The target is a type II toxin-antitoxin system PemK/MazF family toxin.

Target sequence: MRGEVFRLRASRGSRGHEQSGSRYAVVVQSDQLPLSTWVVAPTSTSARPASFRPEVAIGGVSTRVLAEQAAAVDPGRLGKSVGFLGFDEMHRVDAAMRIVFAL

Starting minibinder: GRAERRRRGLEAMRRAISQLEELREADVSDEERARRGDRIMIKYIPAFDAAGPEDDPELNRLYDEADALLMEARS

Predicted complex (target, then binder):
């Protein structure tokens, strides 16, 4: 569902291969779109702040939603659901998406 | 390689700073200035991220400068 947070599966390679700072994906597509792929925005703790990168808390840890990196992904590439962003957090993600799409 | 990505990241941030400084002087509405500021930063952030800016004082100093100009454009 929109605002649902999933663990982002690490890019599978040799042991020790990992993406810096990206751990979760936030669903940003409308709940009214029954797509076989999902549009998600990744999170990162190491990404620098920007007006289109709202800060949210996931599992009690502050991170940034990288709205400018939103992409369609196969749901099989996503790990476990870890809950939902709060209303205020998702409102800020909405504002970031409007910036990214120039709406 | 790494040195080349770093050079591109530095150049990207310098261009972002220059364009944000020009935007400060533009005769546009506050709303349009904020939008253009965001687009400038979106344009150059991929090269900054690709440069591997962790523990790079110069890359981060330039990012801080660009971000401050963007915040000013959005005020």
């Amino acid at each position: 569902m929109r605002g649902e947070v999933f663990r982002l599966r690490a890019s599978r390679g040799s042991r020790g291969h990992e993406q810096s700072g990206s751990r979760y994906a936030v669903v940003v597509q409308s709940d009214q779109l029954p797509l076989s792929t999902w549009v998600v925005a990744p999170t990162s703790t190491s990404a620098r702040p920007a007006s289109f990168r709202p800060e949210v808390a996931i599992g009690g840890v502050s991170t940034r939603v990288l709205a400018e990196q939103a992409a369609a992904v196969d749901p099989g590439r996503l790990g476990k659901s870890v809950g939902f962003l709060g209303f205020d957090e998702m409102h800020r993600v909405d504002a970031a998406m409007r910036i990214v799409f120039a709406l | 390689g790494r040195a080349e990505r770093r050079r591109r990241g530095l150049e990207a941030m310098r261009r972002a700073i220059s364009q944000l400084e020009e935007l400060r002087e533009a005769d546009v509405s506050d709303e349009e200035r904020a939008r253009r500021g965001d687009r400038i930063m979106i344009k150059y952030i991929p090269a900054f991220d690709a440069a591997g800016p962790e523990d790079d004082p110069e890359l981060n100093r330039l990012y801080d400068e660009a971000d401050a100009l963007l915040m000013e454009a959005r005020s």

Every structure and binding outcome described here is a computational prediction, and none comes from an experiment.

The first variant applies D30S+E54Q to the starting design, which serves as the template. D30 sits in the binder's second helix and E54 in a loop, and neither keeps up a contact with the target. Computed binding goes down sharply. The variant cannot be placed on the target with confidence, and no lost contact accounts for that.

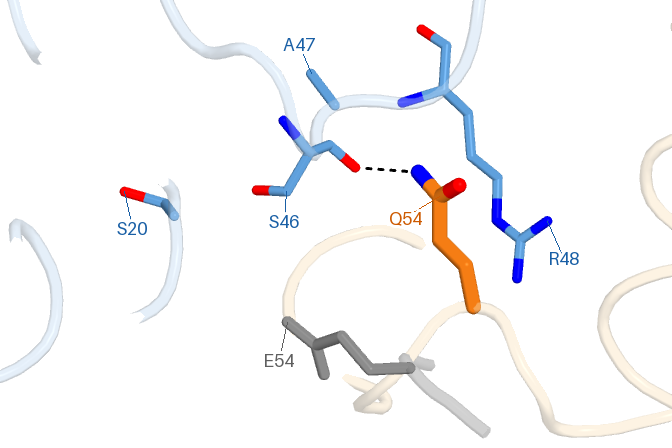
E54Q is shown with the old side chain in gray, the new one in orange and the target's S20, S46, A47 and R48 in blue. Each close-up shows one of several predicted models, with close polar atoms joined by dashes; only those that persist from model to model count as bonds in the text.

Y63L changes a tyrosine in the binder's third helix that lies against the target's R48 and hydrogen bonds to the backbone of its P49. The result is a large drop in computed binding, with no reliable bound arrangement. Leucine is hydrophobic but has neither a flat ring to lay against arginine nor a hydroxyl to offer the backbone, so it probably fills neither role.

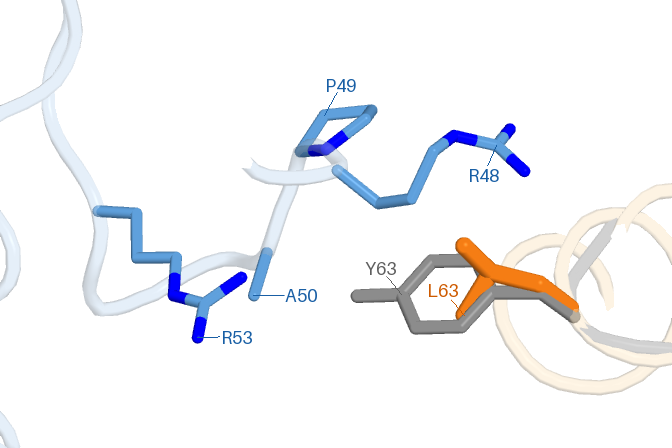
Y63L is shown with the variant laid onto the template's pose, near the target's R48, P49, A50 and R53.

D38T+Y63K replaces the same tyrosine along with D38, a second-helix residue that hydrogen bonds to the target's S51 and rests against its I99. Computed binding goes far down, and the binder's placement becomes uncertain. Lysine would bring a positive charge close to the target's R48, and threonine lacks aspartate's carboxylate, but their effects cannot be separated here.

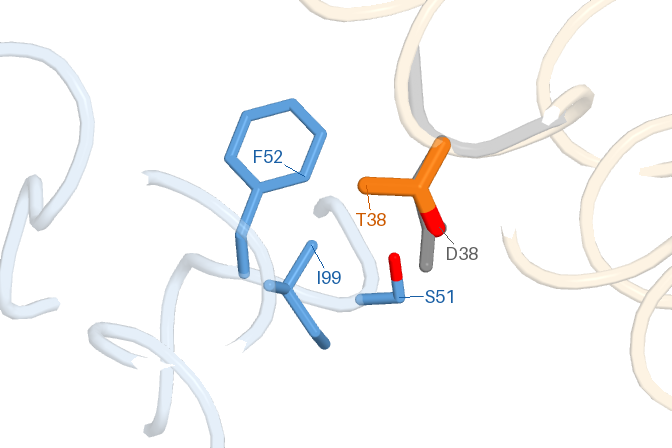
D38T is shown with the variant laid onto the template's pose, near the target's S51, F52 and I99.

Next comes E54Q alone, at the loop position that has no lasting contact with the target. Computed binding goes down steeply, and no dependable complex emerges. This change is therefore enough to produce a loss like the first variant's, leaving the effect of D30S unknown. It removes a negative charge while keeping nearly the same shape, but the contacts do not explain why that matters.

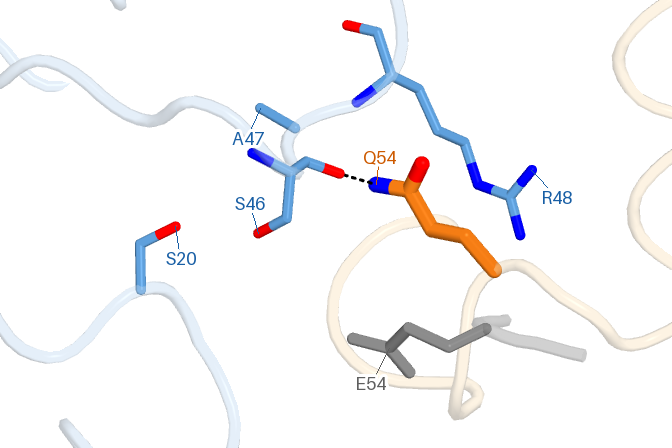
E54Q is shown near the target's S20, S46, A47 and R48.

D38G+D49K removes two aspartates from the second helix. D38 meets the target's S51 and I99, while D49 forms a salt bridge with the target's R53 and lies near the like charge of its E68. Down goes computed binding, by a wide margin, and no trustworthy pose remains. Glycine offers no side chain and tends to loosen helices, while lysine could turn the attraction to R53 into repulsion. Either might be responsible.

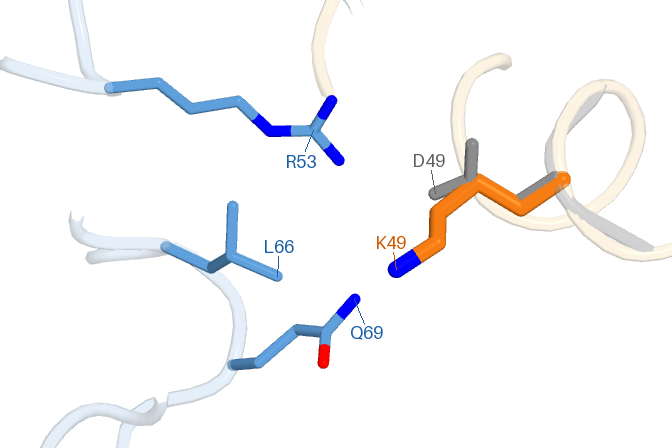
D49K is shown with the variant laid onto the template's pose, near the target's R53, L66 and Q69.

In D38E+E54D, the binder's partner for the target's S51 and I99 grows by one carbon, and the noncontacting loop residue shrinks by one. Computed binding goes down heavily. The model cannot settle on a complex even though both charges are preserved, which suggests that side-chain length matters at one or both positions.

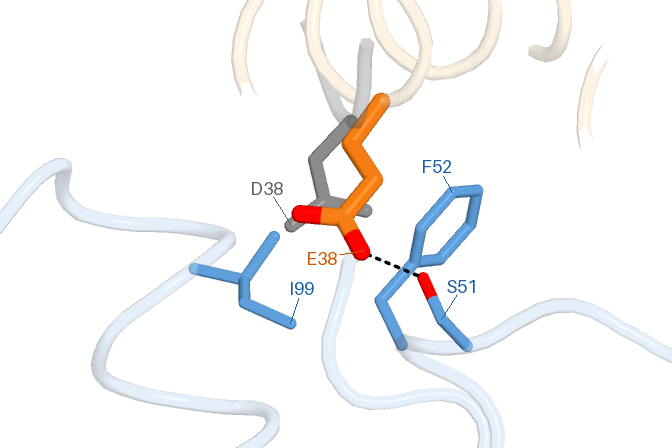
D38E is shown near the target's S51, F52 and I99.

I45V shortens a second-helix side chain that presses against the target's F52 and R53. Computed binding holds about level, and the template stays as it is. Valine only grazes the target's F52, R53 and E68, so the closer fit of isoleucine appears to be dispensable.

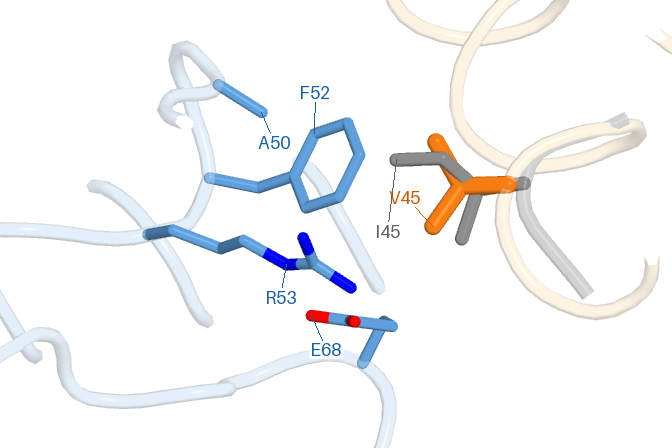
I45V is shown near the target's A50, F52, R53 and E68.

E25D alters a residue in the binder's first helix that has no consistent partner on the target. There is essentially no change in computed binding, and E25 is retained. Aspartate finds no partner either, as might be expected of a conservative swap away from the interface.

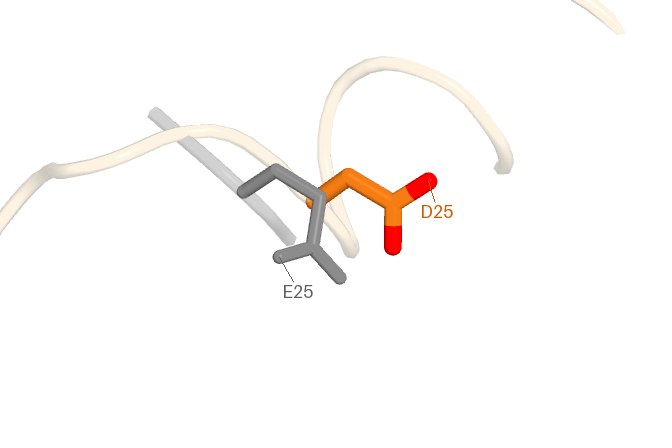
E25D is shown with no target residue close enough to be drawn.

E54L+Y63E combines a change at the loop glutamate with one at the tyrosine that contacts the target's R48 and P49. Computed binding goes down a long way, leaving no credible pose. Glutamate could in principle pair with R48, but it lacks the tyrosine's ring and reach. Both positions have already proved sensitive, so the loss cannot be assigned to just one.

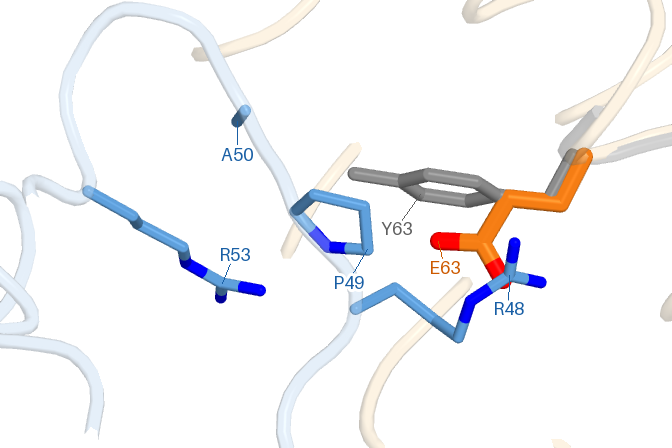
Y63E is shown with the variant laid onto the template's pose, near the target's R48, P49, A50 and R53.

D38A+L70Y changes two residues near the target's S51: D38 hydrogen bonds to it and also touches I99, whereas L70, in the third helix, only brushes it. A steep fall in computed binding follows, and the docking is unresolved. Alanine cannot make the side-chain hydrogen bond and tyrosine may crowd the site, though this pair does not show which matters.

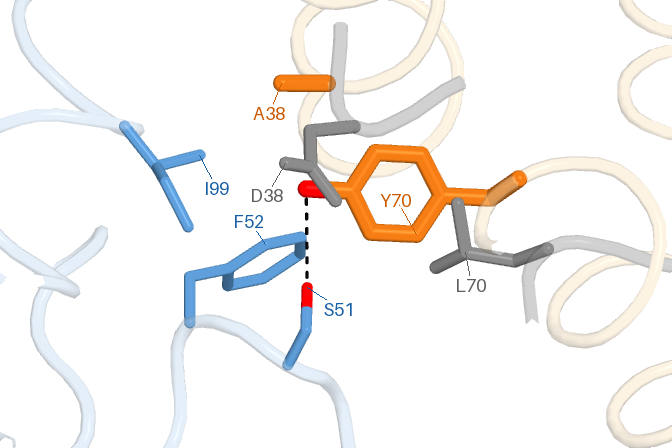
D38A and L70Y are shown near the target's S51, F52 and I99.

D38S changes only the aspartate that meets the target's S51 and I99. Computed binding goes down sharply, with no convincing placement of the binder. Serine can form hydrogen bonds, but it is shorter and uncharged. The likely lesson is that this site needs a carboxylate at aspartate's reach, which would also fit the earlier variants carrying threonine, glycine, glutamate or alanine here.

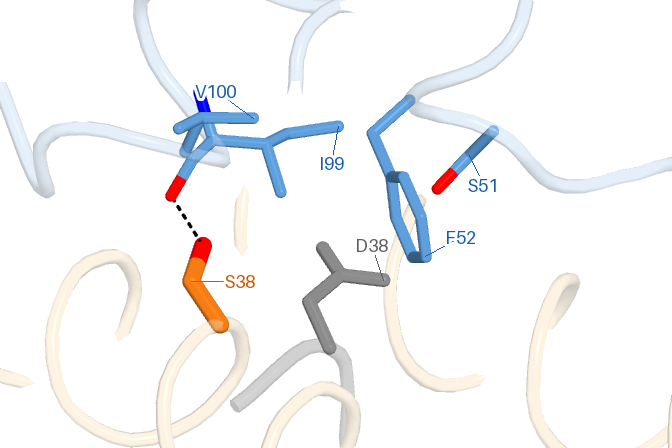
D38S is shown near the target's S51, F52, I99 and V100.

D49E lengthens the acid that pairs with the target's R53 and sits near its E68. Computed binding goes down, plainly but not drastically. The salt bridge to R53 survives and the close approach to E68 disappears, so the contacts alone do not explain the decline. One possibility is that the longer, more flexible glutamate costs more to hold in place.

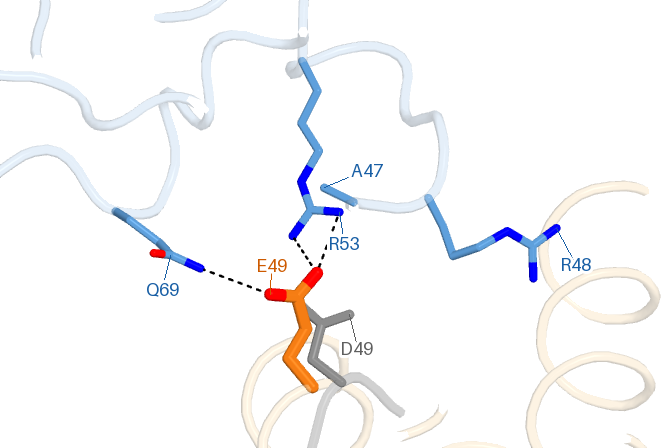
D49E is shown near the target's A47, R48, R53 and Q69.

N60Q+D64Q changes two third-helix partners of the target's R48: N60 hydrogen bonds to it, and D64 forms a salt bridge with it. For this variant, computed binding goes down. The binder takes up a different pose, in which neither glutamine stays in touch with the target. The original pair probably helps to orient the binder around R48, although their separate shares are unknown.

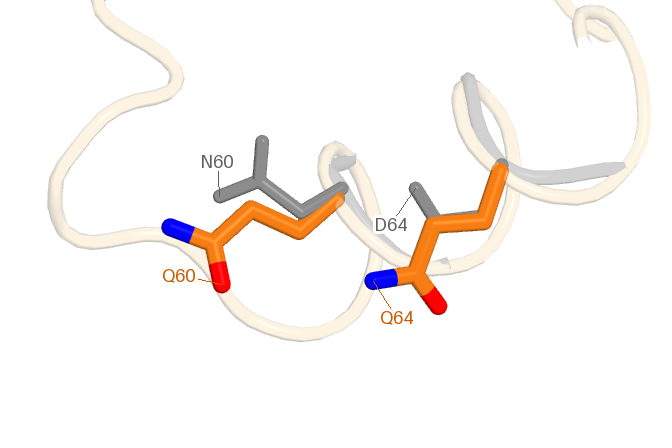
N60Q and D64Q are shown with the old binder laid onto the new pose and no target residue close enough to be drawn.

R39Q+I45V makes two changes in the second helix. R39 has no persistent contact with the target, while I45 lies against the target's F52 and R53. Computed binding goes up substantially, and this variant becomes the template. Q39 hydrogen bonds to the backbone of the target's I99, and V45 rests against its F52. Since I45V alone made little difference, R39Q is the likelier source of the gain, perhaps because its shorter, neutral side chain sets an amide at a good distance from that backbone. R39Q is never tried alone, however, so the two may cooperate.

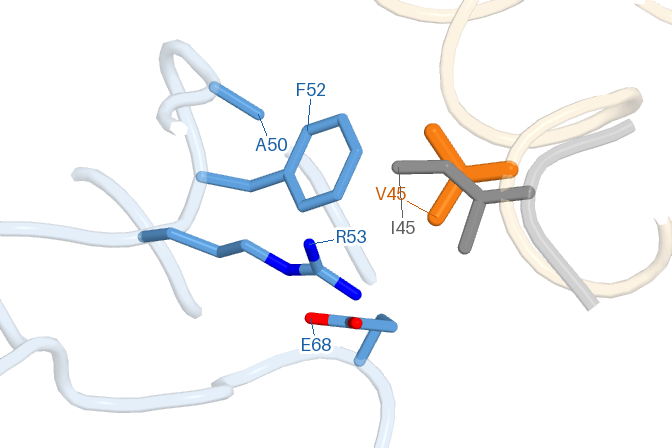
I45V is shown near the target's A50, F52, R53 and E68.

D67Y replaces a third-helix aspartate that makes only glancing contact with the target's P49. Computed binding goes up, and Y67 joins Q39 and V45 in the template. The tyrosine lies against the target's P49 and A50. Aromatic rings often sit well on proline, and this one probably covers a small nonpolar patch for which a short, charged residue is poorly suited.

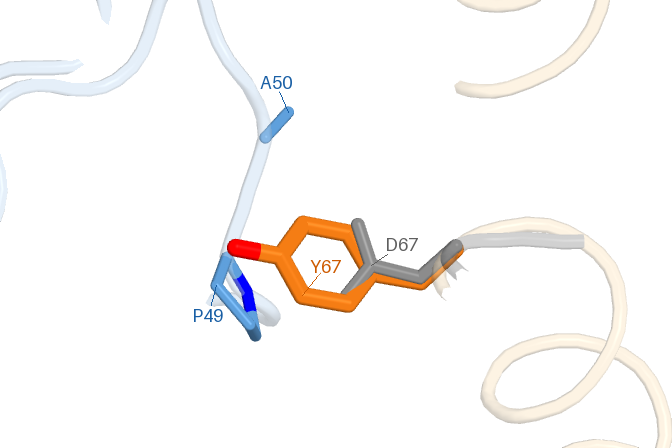
D67Y is shown near the target's P49 and A50.

D38I puts a branched hydrophobic residue in place of the aspartate that touches the target's S51 and I99. The effect on computed binding is a large move down, and the complex is no longer predicted with confidence. Isoleucine might suit I99, but its side chain cannot hydrogen bond to S51. Even with Q39 and Y67 present, the interface seems to depend on the aspartate.

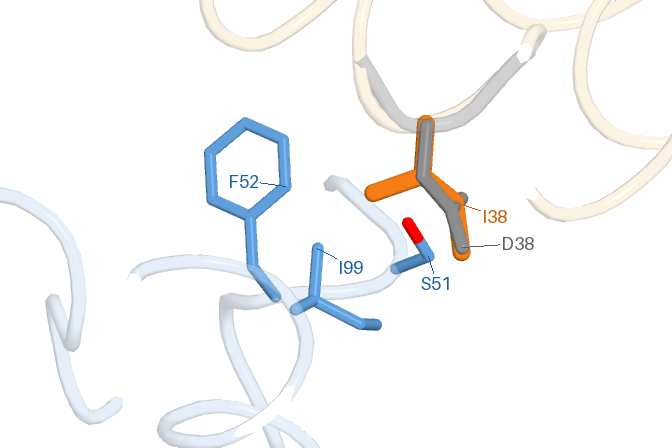
D38I is shown with the variant laid onto the template's pose, near the target's S51, F52 and I99.

D64Y replaces the third-helix aspartate that forms a salt bridge with the target's R48. Computed binding stays much the same, and the template keeps D64. The new ring lies against the target's R48 and P49, which may roughly repay the lost charge pairing. The glutamine tried here earlier, together with N60Q, made neither kind of contact.

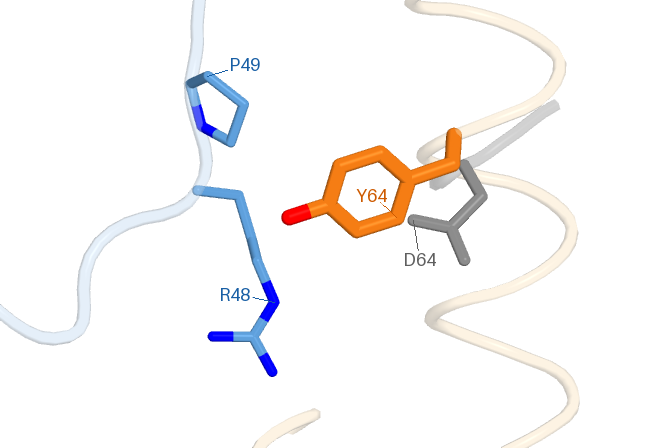
D64Y is shown near the target's R48 and P49.

F48L+Y67H changes the binder's F48, which leans on the target's R48 from the second helix, and Y67, which covers the target's P49 and A50. Computed binding goes down greatly, no secure pose is found, and the template is unchanged. Leucine gives up the aromatic face beside the arginine, while histidine is smaller and more polar than tyrosine. Either change, or both, could underlie the loss.

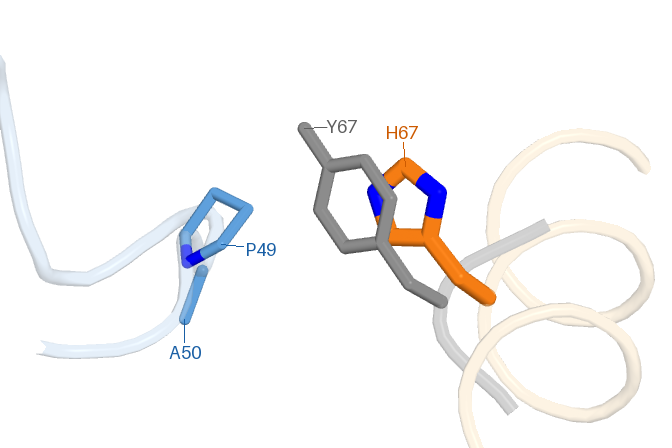
Y67H is shown near the target's P49 and A50.

The best design overall carries R39Q+I45V+D67Y. Its computed binding is far above that of the starting design, and its interface is predicted with confidence.

Final sequence: GRAERRRRGLEAMRRAISQLEELREADVSDEERARRGDQIMIKYVPAFDAAGPEDDPELNRLYDEAYALLMEARS

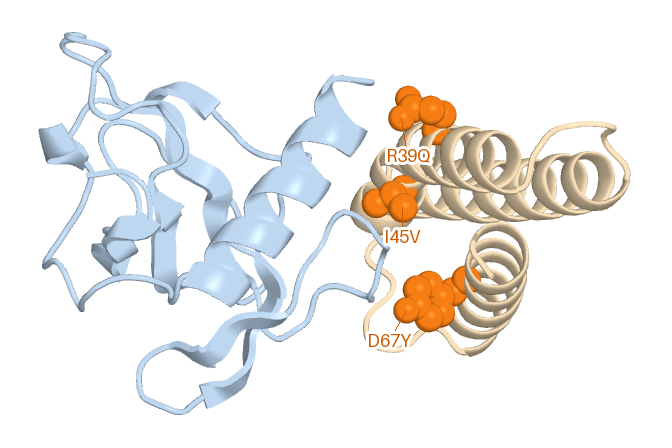
The whole final complex is shown with the target in pale blue, the binder in pale orange and the side chains that differ from the start as orange spheres.

The predictions favor a binder whose second and third helices engage the target's loop from R48 to R53, along with its helical I99 and V100. Around the target's R48 and P49, they favor aromatic residues backed by polar partners: Y63 for its ring and backbone hydrogen bond, Y67 over P49 and A50, and F48 and N60 beside R48, though these last two are never changed alone. Binder position 64 accepts either aspartate or tyrosine.

At the target's S51 and I99, the predictions favor aspartate at binder position 38, with Q39 reaching the I99 backbone. The target's F52 is met by hydrophobic side chains from M41, I42 and V45, with isoleucine also tolerated at 45 in the starting design. I42 extends to the target's I99 and V100, and R74 lies against its S51, but M41, I42 and R74 remain untested. Opposite the target's R53, aspartate at 49 fares better than glutamate.

The changes to avoid, as far as the predictions go, are replacing D38 or Y63, lengthening D49, and giving up N60 and D64 together or F48 and Y67 together. They also favor keeping the loop glutamate E54, even though no direct contact explains its importance.